# Residue replacements in a minibinder against a DUF2849 domain-containing protein

The target is a DUF2849 domain-containing protein from Hyphomicrobiales.

Target sequence: MSKAQPLPAIVIANDLLSGDVIFLGADKWELTHERAAVASDQSAADALLARAKLDFVANRIVDPYLAQVQIAGDGTPVPVHYREKMRTRGPTIRPDLGKQAGL

Starting binder sequence: SIKEEIVDFMPEDLSSQLNQIKILKKFIKKTLKENGNNKKLEKELLKILKKRVKRFIKYSKEYSEKIKELIPDPSEPLKIIKALKKAAKKILN

The two are predicted to dock like this:
């Protein structure tokens, strides 16, 4: 498998029925990136993505992928790219975008 | 800039959501075909599809308003979002 995936990483997907952005946790899909399982090497990342692909085949989720994170001071995985940061905040962005634009 | 990243993100995100709604519709059609004339199941699955489209329309409106705030000439991204919104409404027809 190609080693193009930067690490550490988490798996992000969407719930098929609701469309919610969801994050693969240790035992289940989570609604917050804060509870995402973090892969620190390629073998762990491959295992997380394989778990997600089983749920994709089972029609529980869609569009699973690995996203690079950095680990914050409190241990929380935070996506490094702005695209994924927006996905962690959800789709309603009127007050949040104002704050982000001002920062 | 953060403003440019947000403006580039929004139409792309809506396009992805629309594709996911199309996948959902295909799943619903397959499920209903496999379960015959189960009217209760049909009603519940179509309610789910309608809720997803309604949520998409809400996001498209919020994204459109934010784009107008962020750039002086929003005509091109708004045209894209309008087309995506129209396509989503057709999914329910």
């Amino acid at each position: 498998m190609s080693k193009a995936q930067p690490l550490p990483a988490i798996v992000i997907a969407n719930d098929l029925l609701s469309g919610d952005v969801i994050f693969l946790g240790a035992d289940k899909w989570e609604l917050t990136h804060e509870r995402a399982a973090v892969a620190s090497d390629q073998s762990a990342a491959d295992a997380l993505l394989a778990r997600a692909k089983l749920d994709f085949v089972a029609n529980r989720i869609v569009d699973p992928y690995l996203a690079q994170v950095q680990i914050a001071g409190d241990g929380t995985p935070v996506p490094v790219h702005y695209r994924e940061k927006m996905r962690t905040r959800g789709p309603t962005i009127r007050p949040d975008l104002g704050k982000q634009a001002g920062l | 800039s953060i403003k440019e990243e947000i403006v580039d993100f929004m139409p792309e995100d809506l396009s992805s959501q629309l594709n996911q709604i199309k996948i959902l519709k295909k799943f619903i059609k397959k499920t209903l075909k496999e379960n015959g004339n189960n009217k209760k199941l049909e009603k519940e699955l179509l309610k789910i599809l309608k809720k997803r489209v309604k949520r998409f329309i809400k996001y498209s409106k919020e994204y459109s308003e934010k784009i107008k705030e962020l750039i002086p000439d929003p005509s091109e991204p708004l045209k894209i979002i309008k087309a995506l919104k129209k396509a989503a409404k057709k999914i329910l027809n």

Every structure and outcome described here is computed, and none rests on a binding measurement.

## M10->L, D13->I and I23->G

The binder carrying M10->L, D13->I and I23->G ranks far worse than the starting design. Originally, in the binder's first helix, I23 rests against target V62, D13 grazes target R87, and M10 has no steady partner. The new design cannot be placed reliably on the target. Glycine removes a hydrophobic side chain and tends to weaken helices, making it a plausible cause, though not an isolated one.

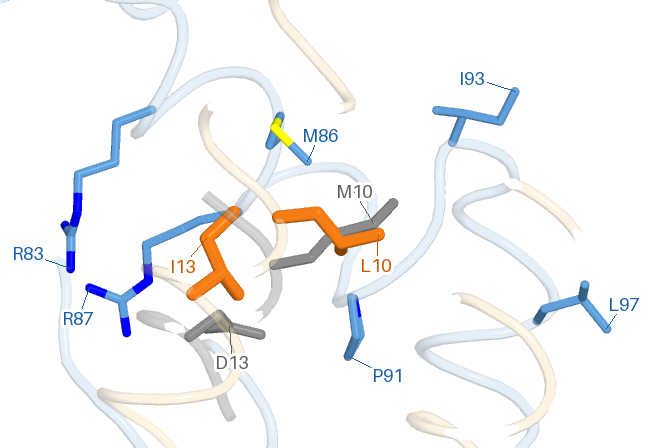
M10->L and D13->I near target R83, M86 and R87, with old side chains gray, new ones orange and target residues blue. Dashes in these pictures mark polar contacts in a single prediction; the discussion ignores those that don't recur across predictions.

## R52->K and Y63->L

With R52->K and Y63->L, the design scores far below the starting binder. In the second helix, R52 lies against target L17, S18 and G19 and hydrogen-bonds to the S18 backbone, while binder Y63 only brushes target P91. The new binding geometry is uncertain. Lysine keeps the charge, so arginine's broad, hydrogen-bonding guanidinium group may be what this loop needs.

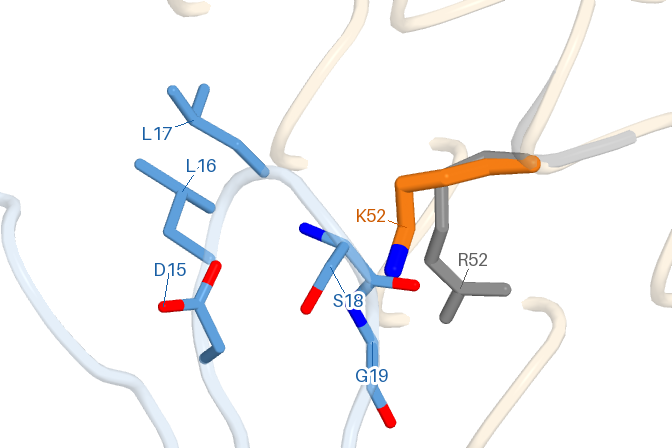
R52->K, overlaid on the starting design's pose, beside target L17, S18 and G19.

## E5->Y, M10->F and S16->H

Together, E5->Y, M10->F and S16->H are computed to be about neutral. Binder Y5 keeps the contact with target Y82 and adds packing and a backbone hydrogen bond at target R83. Binder H16 hydrogen-bonds to target D63, and F10 skims target M86. However, the binder shifts and its I6 leaves target Y82, perhaps offsetting these gains. The starting design is retained.

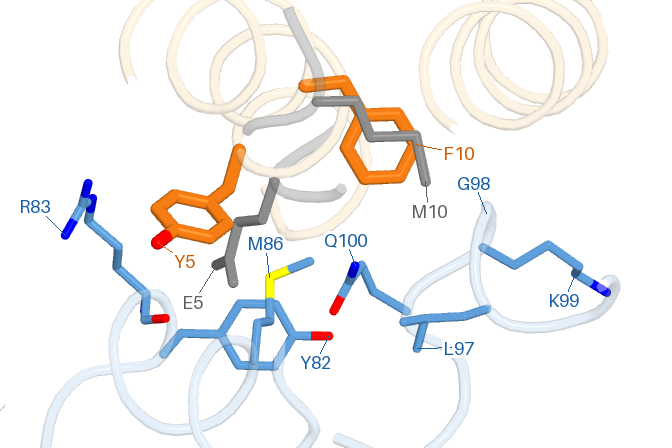
E5->Y and M10->F with target Y82, R83 and M86.

## Q20->N and Y59->M

The design with Q20->N and Y59->M outperforms the starting binder in silico. The shorter N20 stays against target V62 but gives up glutamine's hydrogen bonds to target N14 and D63. Binder position 59 trades packing on target P91 for a light touch on target I93. The benefit may be indirect: the binder repositions, its D13 forms a salt bridge with target R87, and its R52 hydrogen-bonds to the backbone of target L16. Both replacements are carried forward.

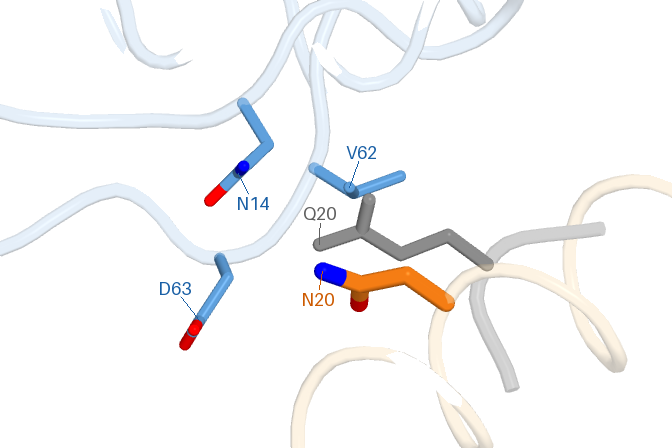
Q20->N beside target N14, V62 and D63.

## R55->K and K58->R

R55->K and K58->R leave the design roughly level with the best design so far, and neither is kept. Binder K55 preserves the salt bridge to target D20 but loses arginine's hydrogen bond to the backbone of target S18, suggesting that this bond is dispensable. Neither residue at binder position 58 engages the target steadily.

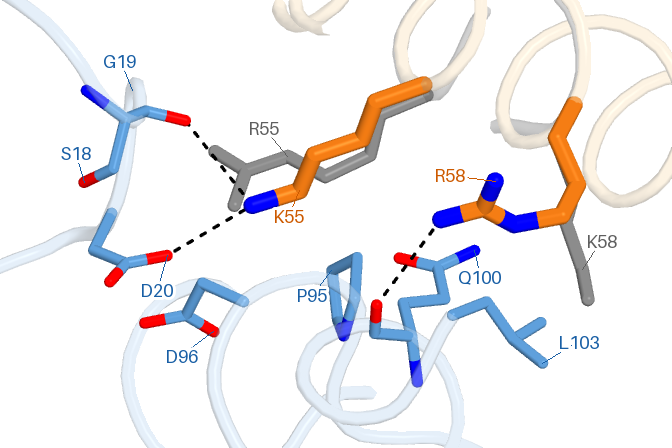
R55->K and K58->R, shown with target S18, D20 and D96.

## F9->Y and E12->Y

Introducing F9->Y and E12->Y is computed to be unfavorable relative to the best design so far. Binder Y9 meets target R83 and M86 as phenylalanine does, and Y12 lies against target R83 without glutamate's negative charge. The binder moves, breaking the salt bridge from its D13 to target R87. Poorer charge pairing with this arginine-bearing helix could explain the result.

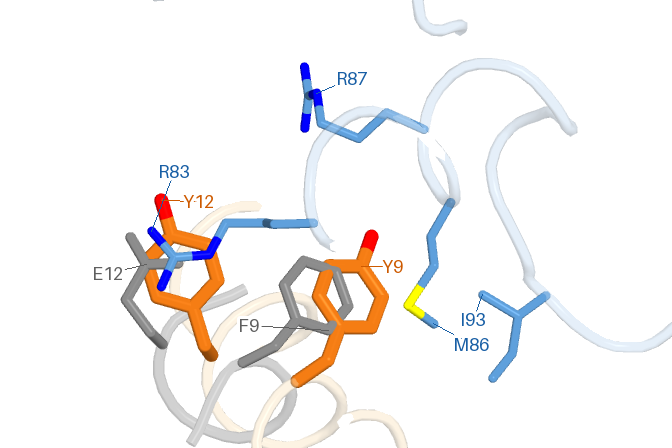
F9->Y and E12->Y near target R83, M86 and R87.

## F27->K and R55->K

The combination of F27->K and R55->K ranks far worse than the best design so far. Binder K27 still contacts target L16 and N59, even hydrogen-bonding to the latter, and K55 retains arginine's contacts. Yet in the shifted complex, binder L24 leaves target L17 and binder R52 loses its bond to the target L16 backbone. Since R55->K is tolerated in an earlier design, the likelier cause is a charge replacing an aromatic ring beside the target's leucines.

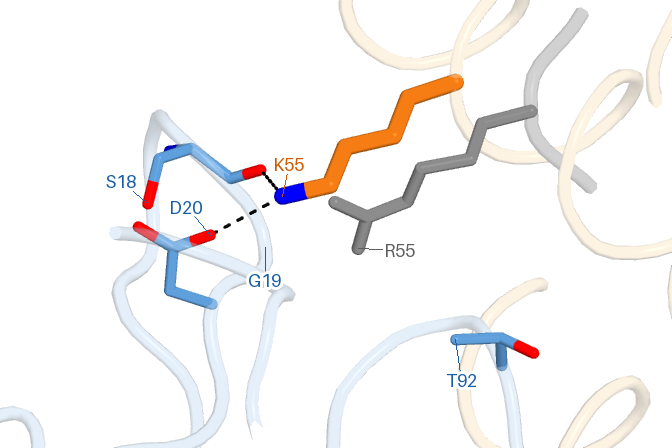
R55->K alongside target S18, G19 and D20.

## S15->A, Q17->H and N20->H

S15->A, Q17->H and N20->H are predicted to stabilize the complex, and all three enter the best design so far. Whereas binder N20 packs only against target V62, H20 also covers target N14 and D63 and hydrogen-bonds to D63. Its larger, polar ring seems suited to this mixed surface. It probably contributes most, since binder H17 merely grazes target N14 and G19, and A15 has no steady contact.

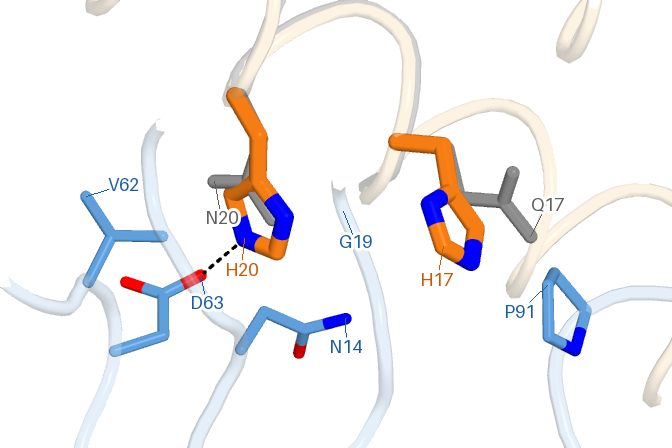
N20->H and Q17->H with target N14, G19, V62 and D63.

## E12->R and L24->R

A design bearing E12->R and L24->R scores far below the best design so far. Beforehand, binder L24 nestles against target L16 and L17, and E12 lightly touches target R83. No dependable arrangement emerges afterward. Arginine at 24 would bring charge into a hydrophobic contact, while arginine at 12 might repel target R83.

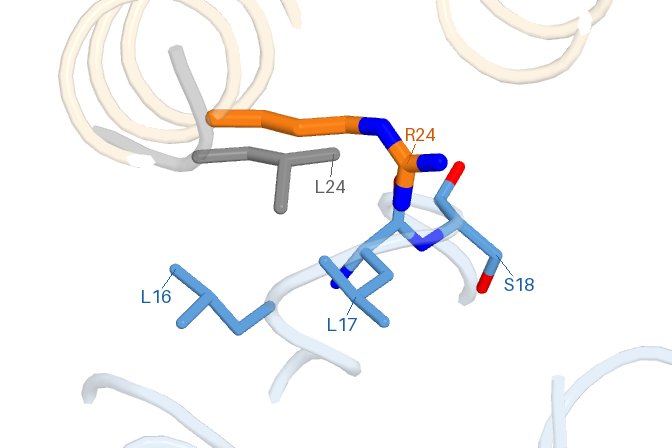
L24->R beside target L16, L17 and S18.

## I23->V, L24->R and K58->R

The set I23->V, L24->R and K58->R is computed to be strongly unfavorable. The modelled complex is too uncertain to assign new contacts. Valine shortens the side chain facing target V62, and binder K58 only skims target L97 before its replacement. L24->R, shared with the preceding design, is the leading suspect because it removes a nonpolar partner of target L16 and L17.

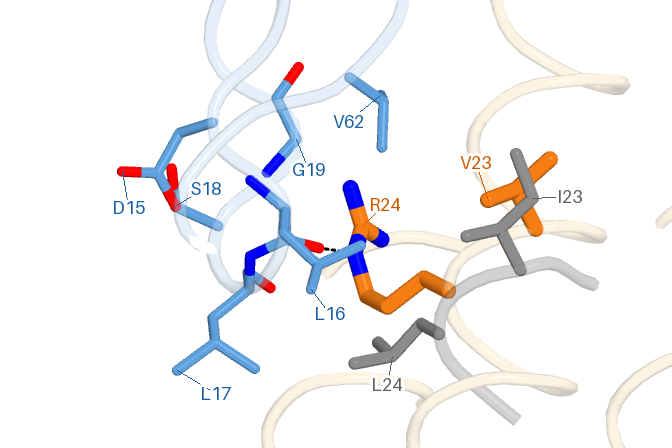
L24->R and I23->V near target L16, L17 and V62.

## M10->Y and R55->E

With M10->Y and R55->E, the design scores above the best design so far, and both are carried forward. Reversing the charge at binder position 55 switches its salt bridge from target D20 to target R94. Binder Y10 brushes target Y82 and M86, and binder F9 gains packing against Y82. These changes apparently outweigh the loss of hydrogen bonds from binder positions 52 and 55 to the target S18 backbone.

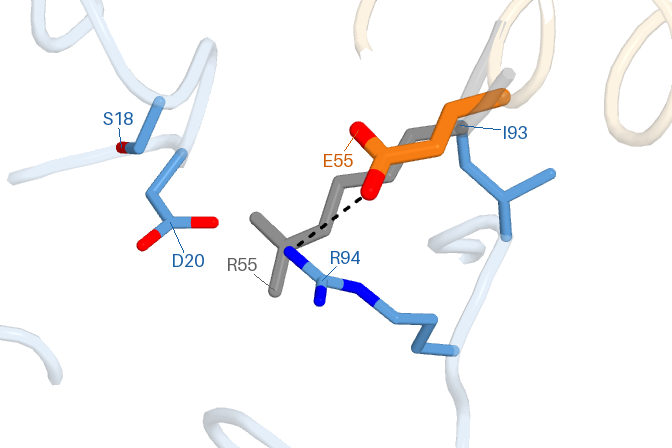
R55->E with target S18, D20, I93 and R94.

## F9->D and Y63->Q

F9->D and Y63->Q are predicted to destabilize the complex greatly. Binder F9 spans target Y82, R83 and M86, whereas the small, charged D9 scarcely reaches Y82. The salt bridge from binder D13 to target R87 disappears, as does the packing of binder I23 on target V62. Binder position 63 loses only a marginal contact with target P91, so the missing ring at 9 probably matters more.

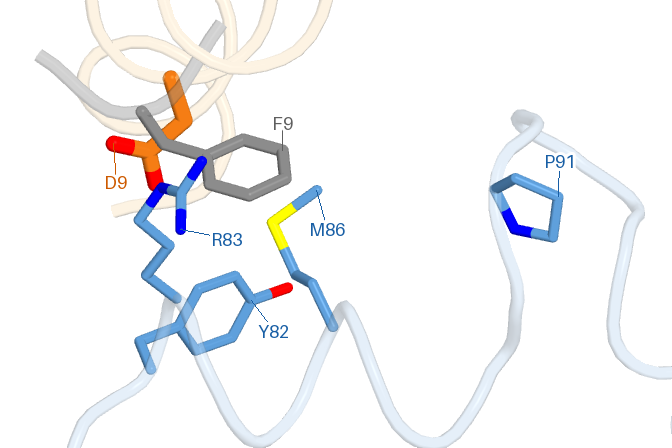
F9->D near target Y82, R83 and M86.

## I2->A, L24->F and Y63->R

In silico, the design with I2->A, L24->F and Y63->R underperforms the best design so far by a wide margin. Before replacement, binder I2 sits against target Y82, L24 against target L16 and L17, and Y63 at the edge of target P91. The new design finds no well-defined placement. Alanine may be too short or phenylalanine too bulky, but the effects cannot be separated.

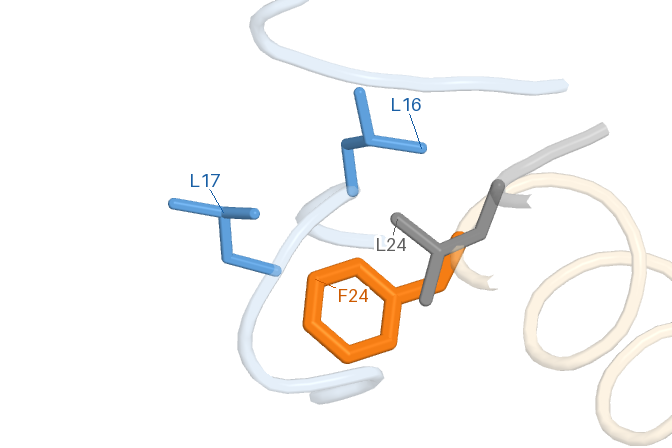
L24->F next to target L16 and L17.

## I23->M and M59->I

The ranking is essentially unchanged by I23->M and M59->I, and neither is adopted. Binder M23 reaches target F56 as well as V62, position 59 moves from target I93 to P91, and binder E62 gains contact with target R94. Both replaced positions appear to accept another hydrophobic side chain, although the added contacts bring no clear predicted benefit.

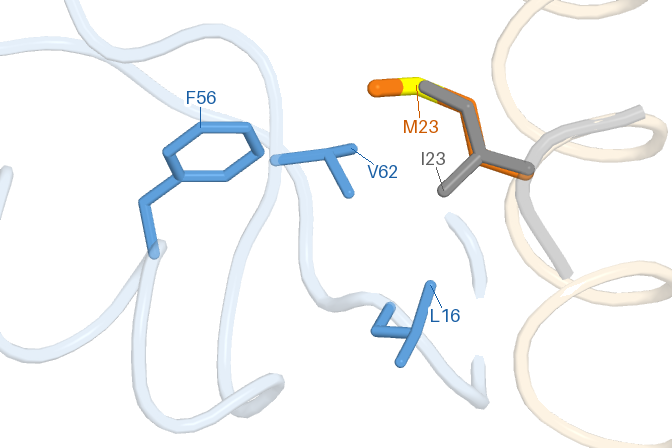
I23->M with target L16, F56 and V62.

## E5->N and F9->W

Pairing E5->N with F9->W gives a design that ranks worse than the best design so far. Binder N5 maintains the contact with target Y82. Binder W9 keeps target R83 and M86 but loses Y82, and the salt bridge between binder D13 and target R87 breaks. The larger indole may fit this surface less well than a phenyl ring.

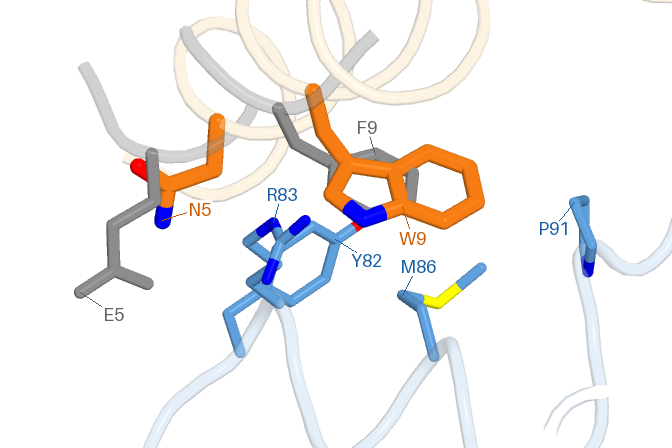
F9->W and E5->N beside target Y82, R83 and M86.

## Y10->M, H17->Q and E55->K

Y10->M, H17->Q and E55->K are computed to be unfavorable. Binder K55 exchanges the salt bridge with target R94 for one with target D20, plus a hydrogen bond to the target S18 backbone. Binder R52 loses its bond to the target L16 backbone. Binder positions 10 and 17 make at most light contacts either way, which suggests, without proving, a preference for glutamate at 55.

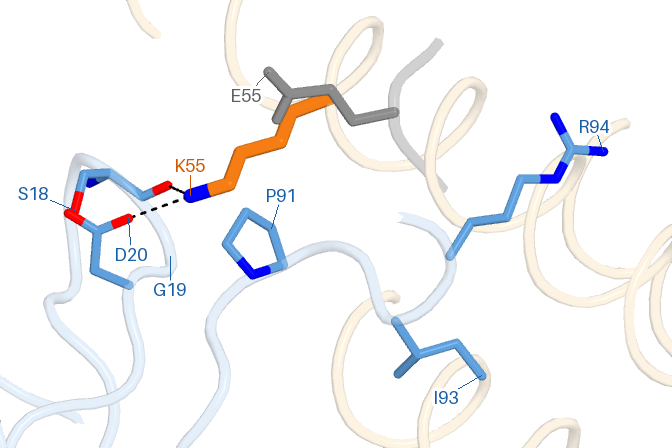
E55->K near target S18, D20 and R94.

## E4->K, F27->K and M59->Y

The design containing E4->K, F27->K and M59->Y scores far below the best design so far. Binder position 4 still has no steady partner. Binder Y59 leaves target I93 for P91 and T92, and binder H17 and E62 gain contacts nearby. However, binder K27 keeps target L16 but loses N59, and binder F9, I23 and L24 separate from target Y82, V62 and L17, respectively. Lysine at 27 again seems to disturb hydrophobic packing.

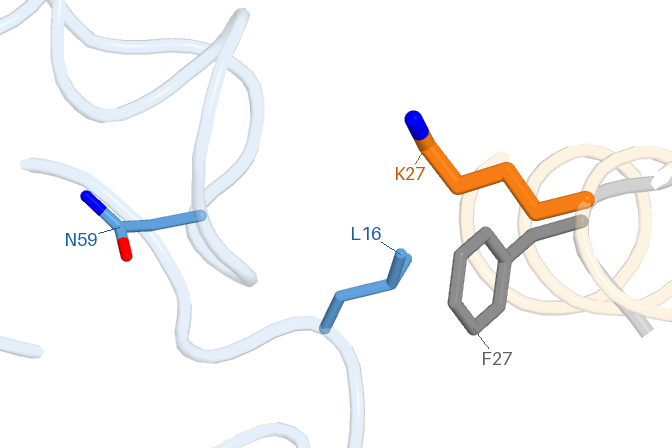
F27->K alongside target L16 and N59.

## I6->F and R52->S

I6->F and R52->S are predicted to destabilize the complex severely. Binder S52 loses arginine's hydrogen bonds to the backbone of target L16 and L17 and its packing on target S18 and G19. Binder F6 only grazes target Y82, where isoleucine packs. As the binder shifts, its H20 leaves target D63 for L16, and its D13 parts from target R87. Serine is probably too short to hold the loop.

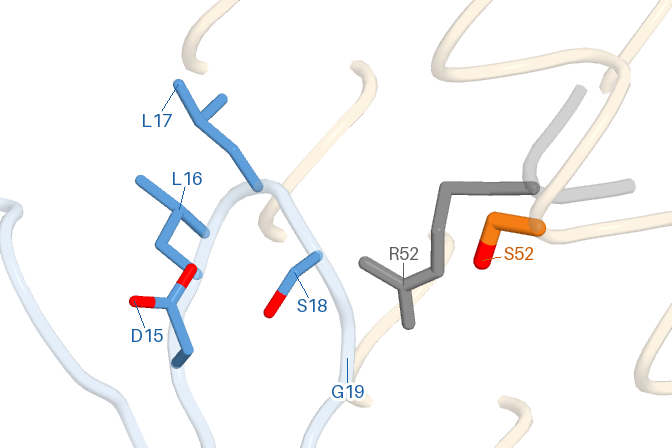
R52->S with target L16, L17, S18 and G19.

## The design with M10->Y, S15->A, Q17->H, Q20->H, R55->E and Y59->M

The best design overall carries these six replacements. It ranks far better than the starting binder, and its interface is predicted with confidence.

Final binder sequence: SIKEEIVDFYPEDLASHLNHIKILKKFIKKTLKENGNNKKLEKELLKILKKRVKEFIKMSKEYSEKIKELIPDPSEPLKIIKALKKAAKKILN

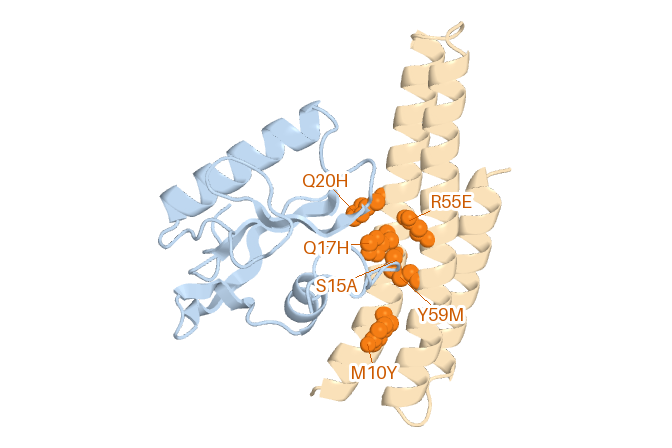
The whole final complex, with the target pale blue, the binder pale orange and side chains that differ from the start as orange spheres.

Because replacements always come in groups, preferences at single positions are inferences. Around target L16, L17 and V62, the predictions favor a hydrophobic binder face: leucine at 24, phenylalanine at 27, and isoleucine or methionine at 23. Beside it, they favor arginine at 52 to hydrogen-bond to the loop backbone, and histidine at 20 to reach target N14, V62 and D63.

At target Y82, R83 and M86, the predictions favor binder F9, supported by binder I2, E5 and I6 on Y82. They also favor acidic binder residues at 13 and 55, paired with target R87 and R94, and methionine or isoleucine at 59.

The predictions argue against lysine at binder position 27, arginine or phenylalanine at 24, glycine at 23, lysine or serine at 52, and aspartate or a larger ring at 9. New contacts appear to help little when they come at the expense of these central ones.